# Side-Chain Substitutions in a Minibinder for a Response Regulator

The target is a response regulator from an uncultured Jannaschia species.

Target sequence: MRPEHDIPPETRPIRVLVLDDEPMILMGLRHTFISAGFEPICARSCAKALKAIDERSPDVAILDVNLGHETCEVVAHRLRKMQVPFALHTGDLDRQGELVTRLAAAILAKPSFPETIVQVVQNLHRDRTETSSEEFGAKVR

Starting binder: GPLTPEEQARLLSFLYRVAEEVRQGRPMTEEVERRLEDAYRRLFAEGRPAAEFLAAMQEILREAQ

Predicted complex (target, then binder):
Amino acid sequence: MRPEHDIPPETRPIRVLVLDDEPMILMGLRHTFISAGFEPICARSCAKALKAIDERSPDVAILDVNLGHETCEVVAHRLRKMQVPFALHTGDLDRQGELVTRLAAAILAKPSFPETIVQVVQNLHRDRTETSSEEFGAKVR
Amino acid sequence: GPLTPEEQARLLSFLYRVAEEVRQGRPMTEEVERRLEDAYRRLFAEGRPAAEFLAAMQEILREAQ
Repeated sequence: MRPEHDIPPETRPIRVLVLDDEPMILMGLRHTFISAGFEPICARSCAKALKAIDERSPDVAILDVNLGHETCEVVAHRLRKMQVPFALHTGDLDRQGELVTRLAAAILAKPSFPETIVQVVQNLHRDRTETSSEEFGAKVR
Repeated sequence: GPLTPEEQARLLSFLYRVAEEVRQGRPMTEEVERRLEDAYRRLFAEGRPAAEFLAAMQEILREAQ
């Protein structure tokens, strides 16, 4: 049972795309988000993530940077085009990499506590609505 | 039943550790992945205690060594 003030009343759960080629990470994040009242959408490859974006319309995303023979870059660009916020889920070595620097996105460390993971996603979702409004007004000036 | 916050934190910490071990030299087979996913579904579909899930995952990973 989810506490009432941890989820928006009268709205559908926030859909969180989780991209990681490690099945244990997907299991852990899926459990974390279900327990917090979110709807996780798990993908193990860029191809699966892009399909999920088209079919499920995620509200936010958590992207592992290195996915074996590929990186998250193509998914990150698609999400930015669609104005869907995301965080990069990175270990110590990846955090300083060229791609992470170039993408300039929020960082979720590996490992993180469940509360931290939920808070990062909540902040991204909230900032999407507030930042879009504020950026339009402030930048026009 | 549902996991307590402490159990959730222990579960997530365990899963991060397993993923790191796999990255370092023990890549997961498709069969191991399916077994772990099945254990996860039993927890959420059947409501079994989190301690049973953690024990099952540890055993599955030990057997895959």

All structures and binding effects here are model predictions, not experimental findings.

## 1. Leu12→Phe + Leu36→Met

Checked in silico, Leu12→Phe + Leu36→Met looks like a large downgrade. In the parent sequence, the best design so far, Leu12 rests against the target's Gly28 and Pro114, and Leu36 against its Met24 and Met27. The mutant has no reliable pose. Glycine lets a neighboring helix approach closely, so phenylalanine may be too bulky there.

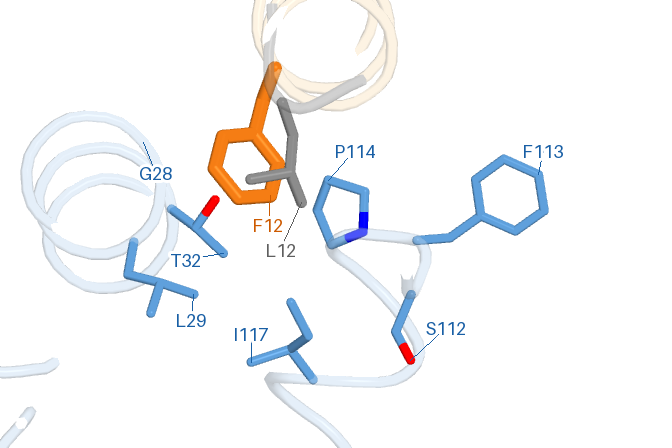
Leu12→Phe near Gly28 and Pro114, with the old side chain gray, the new one orange and target residues blue. The close-ups each come from a single predicted structure, whose polar contacts are dashed; the text follows the consensus of the predictions, so the two can differ.

## 2. Leu12→Ser + Tyr40→Val

Leu12→Ser + Tyr40→Val is predicted to hurt binding badly, and no dependable complex emerges. The parent's Tyr40 lies along target Met27, Arg30 and His31, hydrogen-bonding to the His31 backbone. Both replacements are smaller, so lost nonpolar surface is a plausible cause.

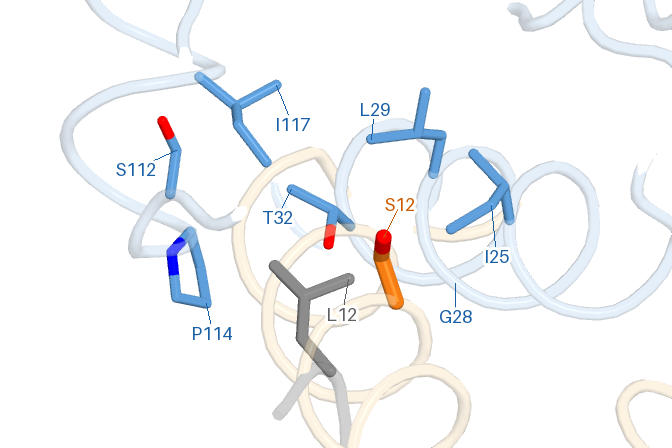
Leu12→Ser, overlaid on the parent's pose, near target Gly28 and Pro114.

## 3. Leu11→Ala + Tyr40→Trp

In the Leu11→Ala + Tyr40→Trp mutant, predicted recognition is far poorer. Both original residues touch target His31. Alanine offers less reach and tryptophan needs more room, but the mutant's placement is too uncertain to separate these effects.

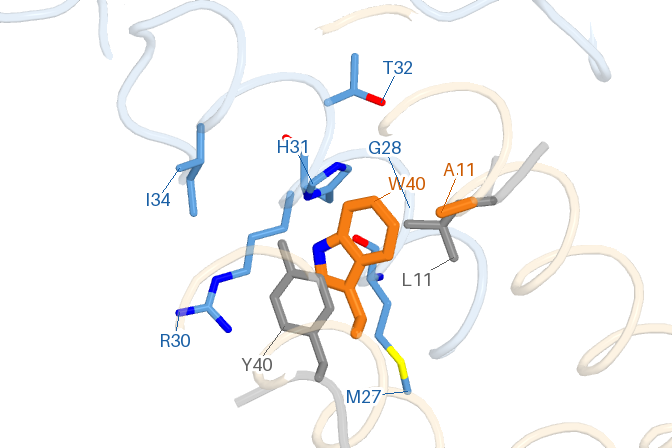
Tyr40→Trp + Leu11→Ala, overlaid on the parent's pose, near target Met27, Arg30 and His31.

## 4. Leu15→Val + Tyr16→Phe

With Leu15→Val + Tyr16→Phe, the modelled grip is much worse and the pose uncertain. Leu15 meets target Met24 and Met27. Tyr16 nestles among Ile25, His89 and the Lys110–Ser112 loop, hydrogen-bonding to His89 and the Ser112 backbone. Phenylalanine lacks the hydroxyl for such bonds, and valine may fall short of the methionines.

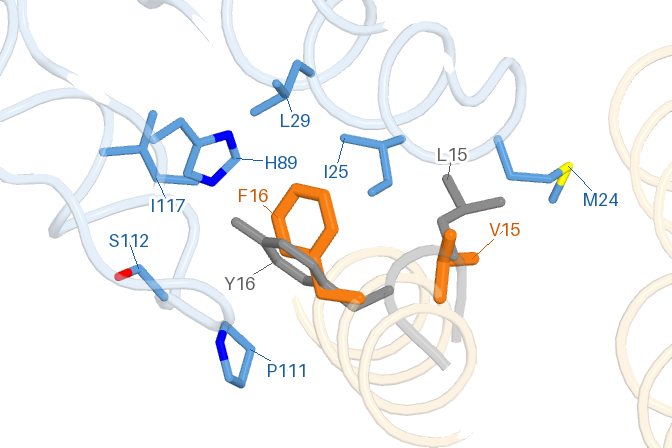
Tyr16→Phe + Leu15→Val near target Met24, Ile25, His89 and Ser112.

## 5. Ser13→Met + Leu15→Phe + Met28→Leu + Phe44→Leu

Computationally, Ser13→Met + Leu15→Phe + Met28→Leu + Phe44→Leu looks like an upgrade, and it becomes the parent sequence. Ser13 had no stable contact, whereas Met13 reaches target Pro111, Ser112 and Phe113. Phe15 keeps both target methionines and adds Gly28.

Leu28 gives up target Pro23 and Met24, and Leu44 only grazes His31. Elsewhere, binder Ala9 gains Phe113, Leu11 loses His31, and Tyr40's hydrogen bond moves off the His31 backbone while staying with that residue. Broader nonpolar coverage from the first helix may outweigh the losses, though no substitution is isolated.

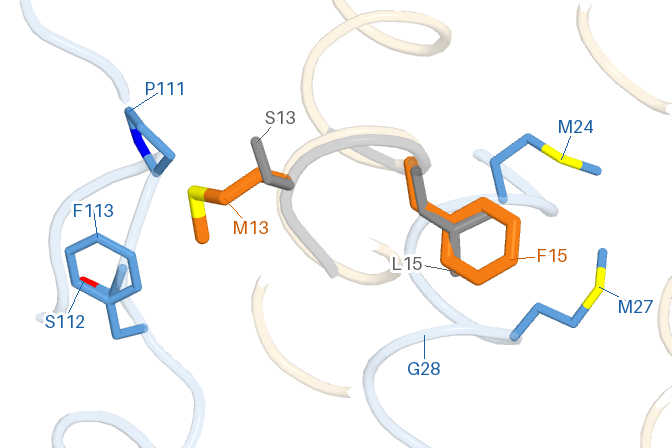
Leu15→Phe + Ser13→Met near target Met24, Met27, Gly28 and Pro111–Phe113.

## 6. Gln8→Val + Leu12→Val

Gln8→Val + Leu12→Val is expected to hurt binding severely, and the binder cannot be placed reliably. Gln8 had touched target His31, and Leu12 had spanned Gly28 and Pro114. Valine is shorter and less comfortable in a helix, and either property could matter.

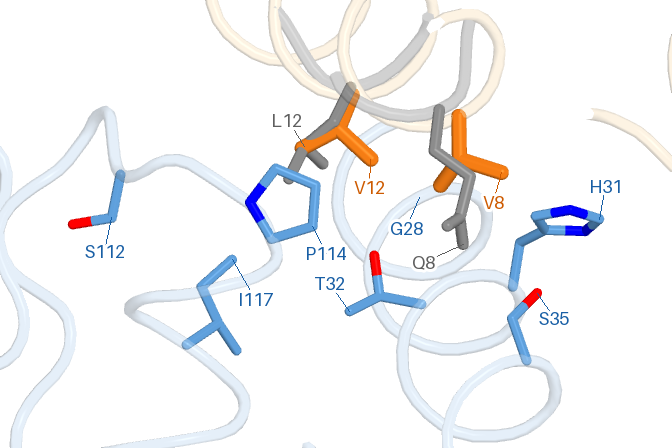
Leu12→Val + Gln8→Val near target Gly28, His31 and Pro114.

## 7. Tyr40→Leu + Leu54→Ile

In the Tyr40→Leu + Leu54→Ile mutant, predicted recognition improves, and both substitutions are kept. Leu40 loses the hydrogen bond to target His31 and just brushes Met27, while position 54, in the third helix, stays off the interface. Binder Leu11, Leu28 and Leu36 gain His31, Met24 and Met27 respectively, and Ala19 loses Glu22. The binder may be settling into a better overall fit.

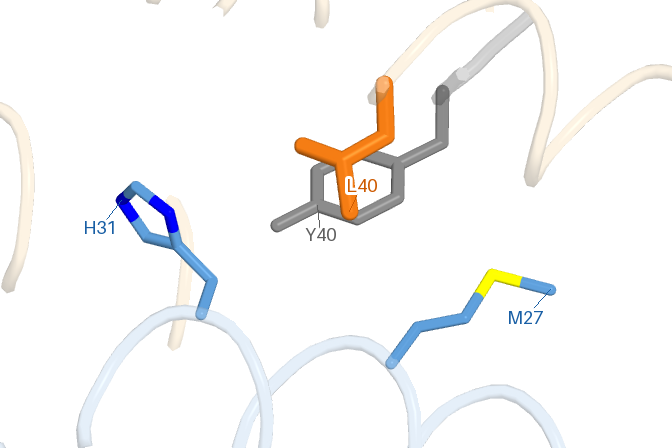
Tyr40→Leu beside target Met27 and His31.

## 8. Gln8→Ile + Leu36→Gly

With Gln8→Ile + Leu36→Gly, the predicted grip is far worse. Ile8 trades faint contacts for target Thr32, but Gly36 retains only a trace of leucine's hold on the methionines. Binder Ala19 regains Glu22, while Leu3 and Leu11 lose His31 and Ala9 loses Phe113. Glycine probably leaves a gap and loosens the second helix.

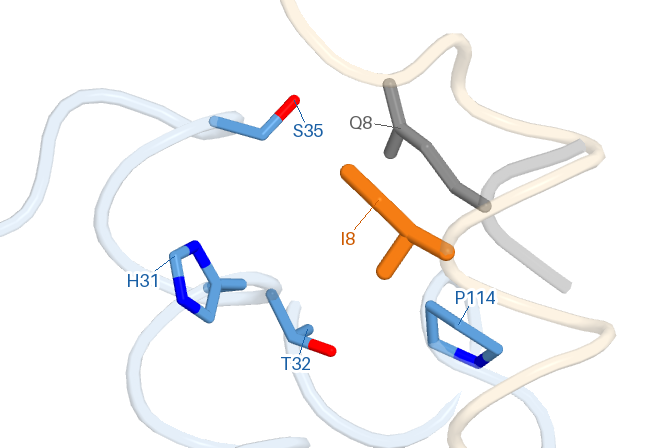
Gln8→Ile near target His31, Thr32 and Ser35.

## 9. Phe15→Tyr + Val18→Lys

In silico, Phe15→Tyr + Val18→Lys looks like a major downgrade, with no trustworthy pose. Both original residues lie against target Met24. A hydroxyl and a positive charge are probably costly to bury on this greasy surface.

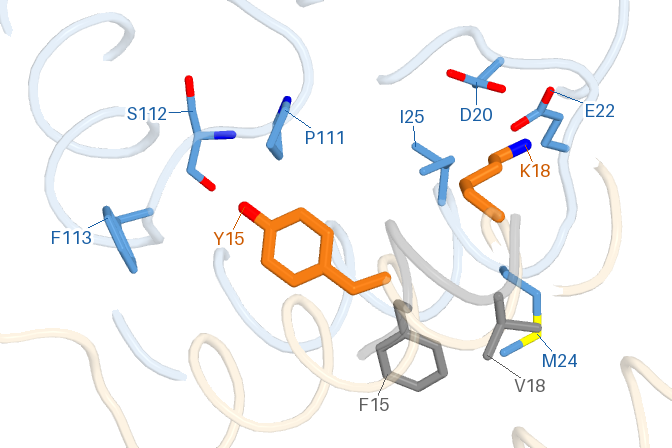
Phe15→Tyr + Val18→Lys, overlaid on the parent's pose, near target Glu22, Met24 and Ile25.

## 10. Leu12→Phe + Met13→Tyr

Leu12→Phe + Met13→Tyr is computed to hurt binding greatly, leaving the complex unresolved. Two rings replace the side chains facing target Gly28 and Pro111–Pro114. Phe12 has now fared badly with different partners, which suggests crowding without proving it.

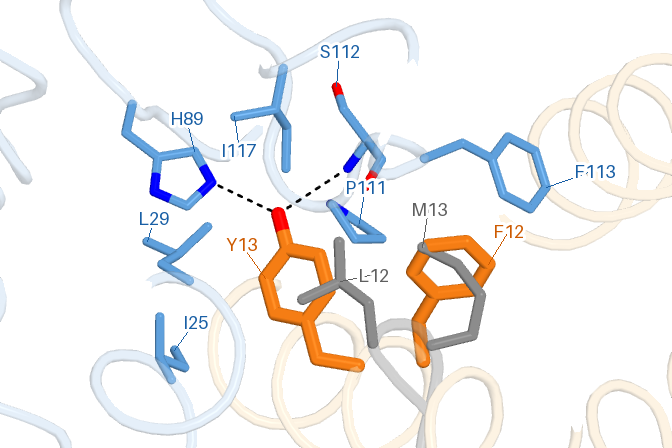
Met13→Tyr + Leu12→Phe near target Pro111, Ser112 and Phe113.

## 11. Leu3→Phe + Ala9→Asp + Glu37→Asp + Leu40→Ile

In the Leu3→Phe + Ala9→Asp + Glu37→Asp + Leu40→Ile mutant, predicted recognition is poorer. Phe3 keeps target His31, Asp37 keeps a salt bridge to Arg30, and Ile40 sits more firmly on Met27. However, Asp9 loses Pro114 and puts a charge beside nonpolar Phe113, while binder Leu36 loses Met24. These changes may explain the decline.

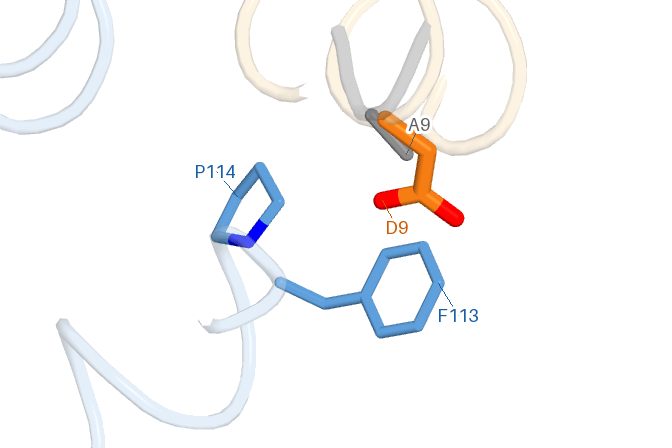
Ala9→Asp beside target Phe113 and Pro114.

## 12. Thr4→Ser + Arg41→Asp

With Thr4→Ser + Arg41→Asp, the modelled grip is better, giving a new parent sequence. Neither Thr4 nor Ser4 engages the target, nor does Arg41, but Asp41 forms a salt bridge with target Arg30. Binder Arg23 also pairs with Glu22, and Leu40 gains His31. Better charge matching is a likely contributor.

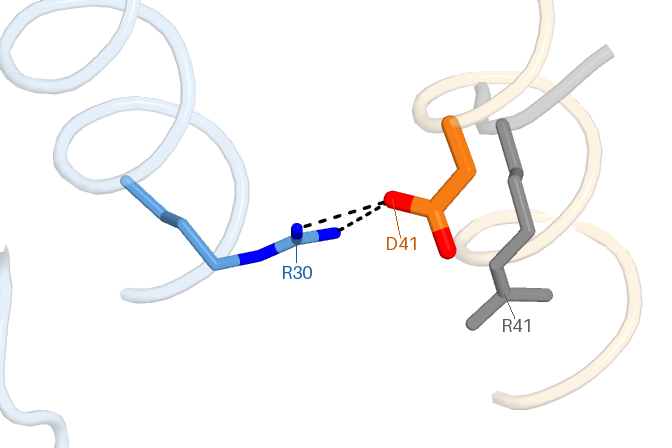
Arg41→Asp beside target Arg30.

## 13. Leu11→Asp + Gln58→Glu

Checked by computation, Leu11→Asp + Gln58→Glu looks like a steep downgrade. Asp11 swaps nonpolar contact with target His31 for a hydrogen bond, and binder Leu36 loses Met24. Position 58 stays clear of the target. The bond may not repay the cost of pulling a carboxylate from water.

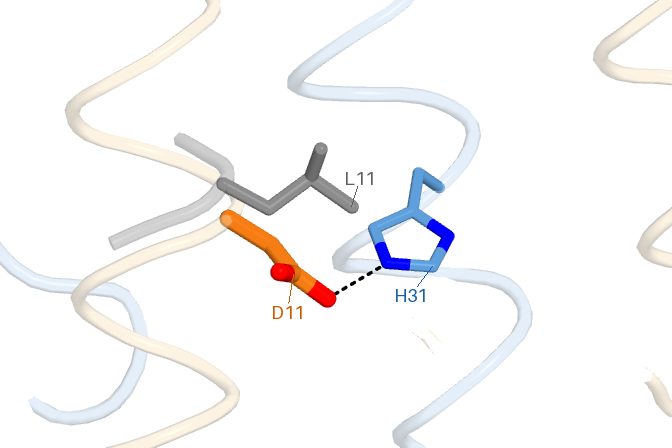
Leu11→Asp beside target His31.

## 14. Ala19→Val + Glu37→Asp + Leu40→Ile + Leu43→Ile

Ala19→Val + Glu37→Asp + Leu40→Ile + Leu43→Ile is predicted to hurt binding heavily. Val19 adds target Glu22 and Met24 to Ile25. Asp37 now pairs with Arg44, Ile40 moves from Met27 and His31 to Pro23 and Met24, and Ile43 reaches Met27. Binder Met57 gains Met24, while Leu28 and Leu36 lose their methionine contacts. The second helix appears to have slid, so new contacts need not mean a better fit.

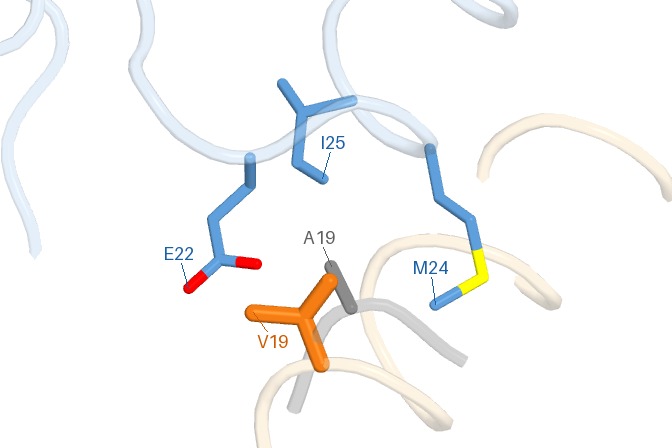
Ala19→Val near target Glu22, Met24 and Ile25.

## 15. Val18→Glu + Asp41→Arg

In the Val18→Glu + Asp41→Arg mutant, predicted recognition is much poorer, and no convincing pose appears. Arginine cannot keep the salt bridge to target Arg30, but earlier parents bore Arg41 and still had defined poses. That casts suspicion on the charge beside target Met24.

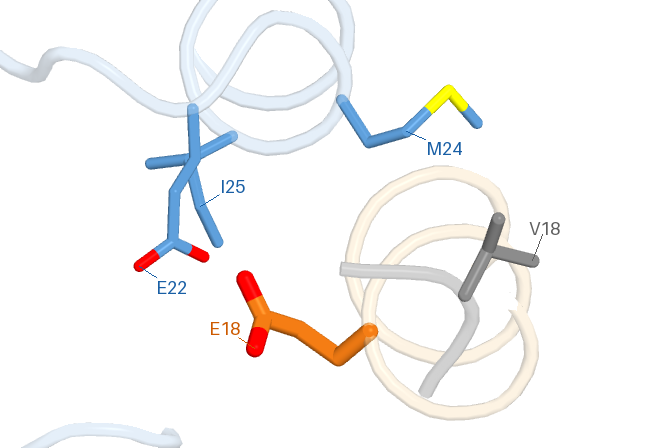
Val18→Glu, overlaid on the parent's pose, near target Glu22, Met24 and Ile25.

## 16. Met13→Phe + Asp41→Tyr

With Met13→Phe + Asp41→Tyr, the expected grip is worse. Phe13 keeps target Pro111 and Phe113 and adds Ser112, whereas Tyr41 makes no lasting contact. Losing the Arg30 salt bridge is the more evident cost.

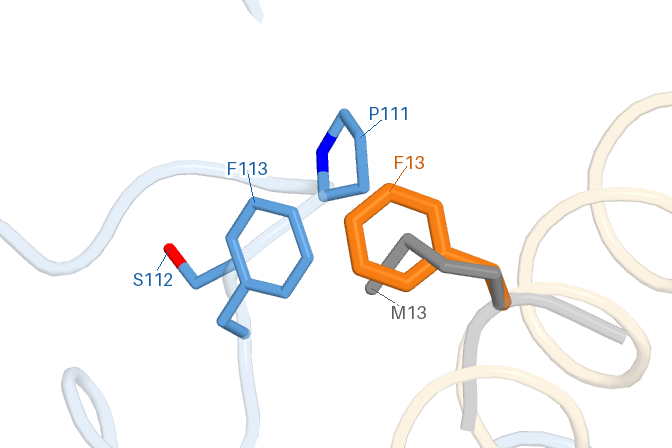
Met13→Phe near target Pro111, Ser112 and Phe113.

## 17. Val32→Thr + Phe53→Ile

In silico, Val32→Thr + Phe53→Ile looks like a large upgrade, and both substitutions are kept. These positions, in the second and third helices, have no steady target contact before or after. Binder Leu11 even loses His31, Leu36 loses Met24, and Leu40 loses Met27. The contacts do not explain the gain.

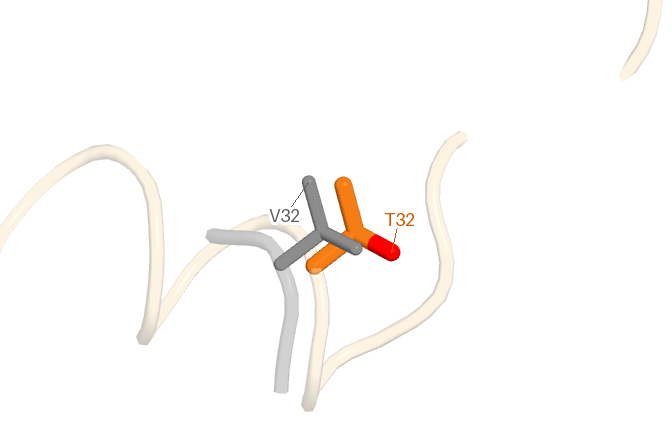
Val32→Thr, with no target residue near enough to draw.

## What the predictions favor

Mutant 17 is the best design, with a confidently modelled interface and far better predicted binding than the start.

Final binder: GPLSPEEQARLLMFFYRVAEEVRQGRPLTEETERRLEDALDRLLAEGRPAAEIIAAMQEILREAQ

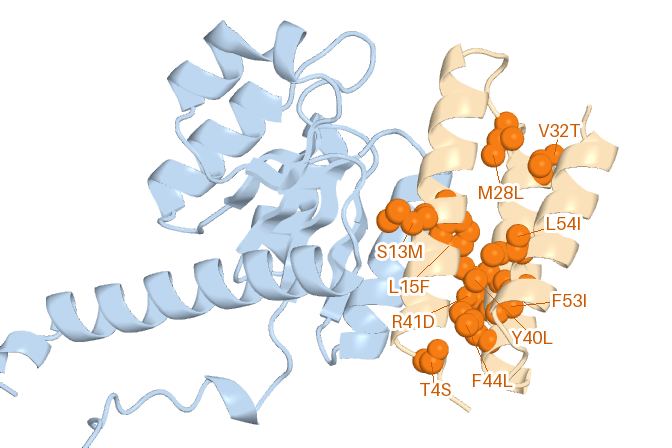
The final complex, target pale blue and binder pale orange, with side chains that differ from the start as orange spheres.

Because substitutions always came in groups, preferences at single positions are inferences. The binder's first helix carries most of the interface. The predictions favor leucine at 12 against target Gly28 and Pro114, phenylalanine at 15 over the methionines, and tyrosine at 16 for its hydrogen bonds to His89 and the Ser112 backbone. Methionine at 13 suits the Pro111–Phe113 loop, with small nonpolar residues at 9, 18 and 19.

Around this core, binder leucines at 28 and 36 cover target Met24 and Met27, and those at 3 and 44 flank His31. Acidic residues suit the target's arginines: Glu33 pairs with Arg44, and aspartate is favored at 41, although its Arg30 bridge is not a steady feature of the final model.

The predictions argue against resizing Leu12, removing Tyr16's hydroxyl, placing glycine at 36, or introducing charge at 9, 11 or 18.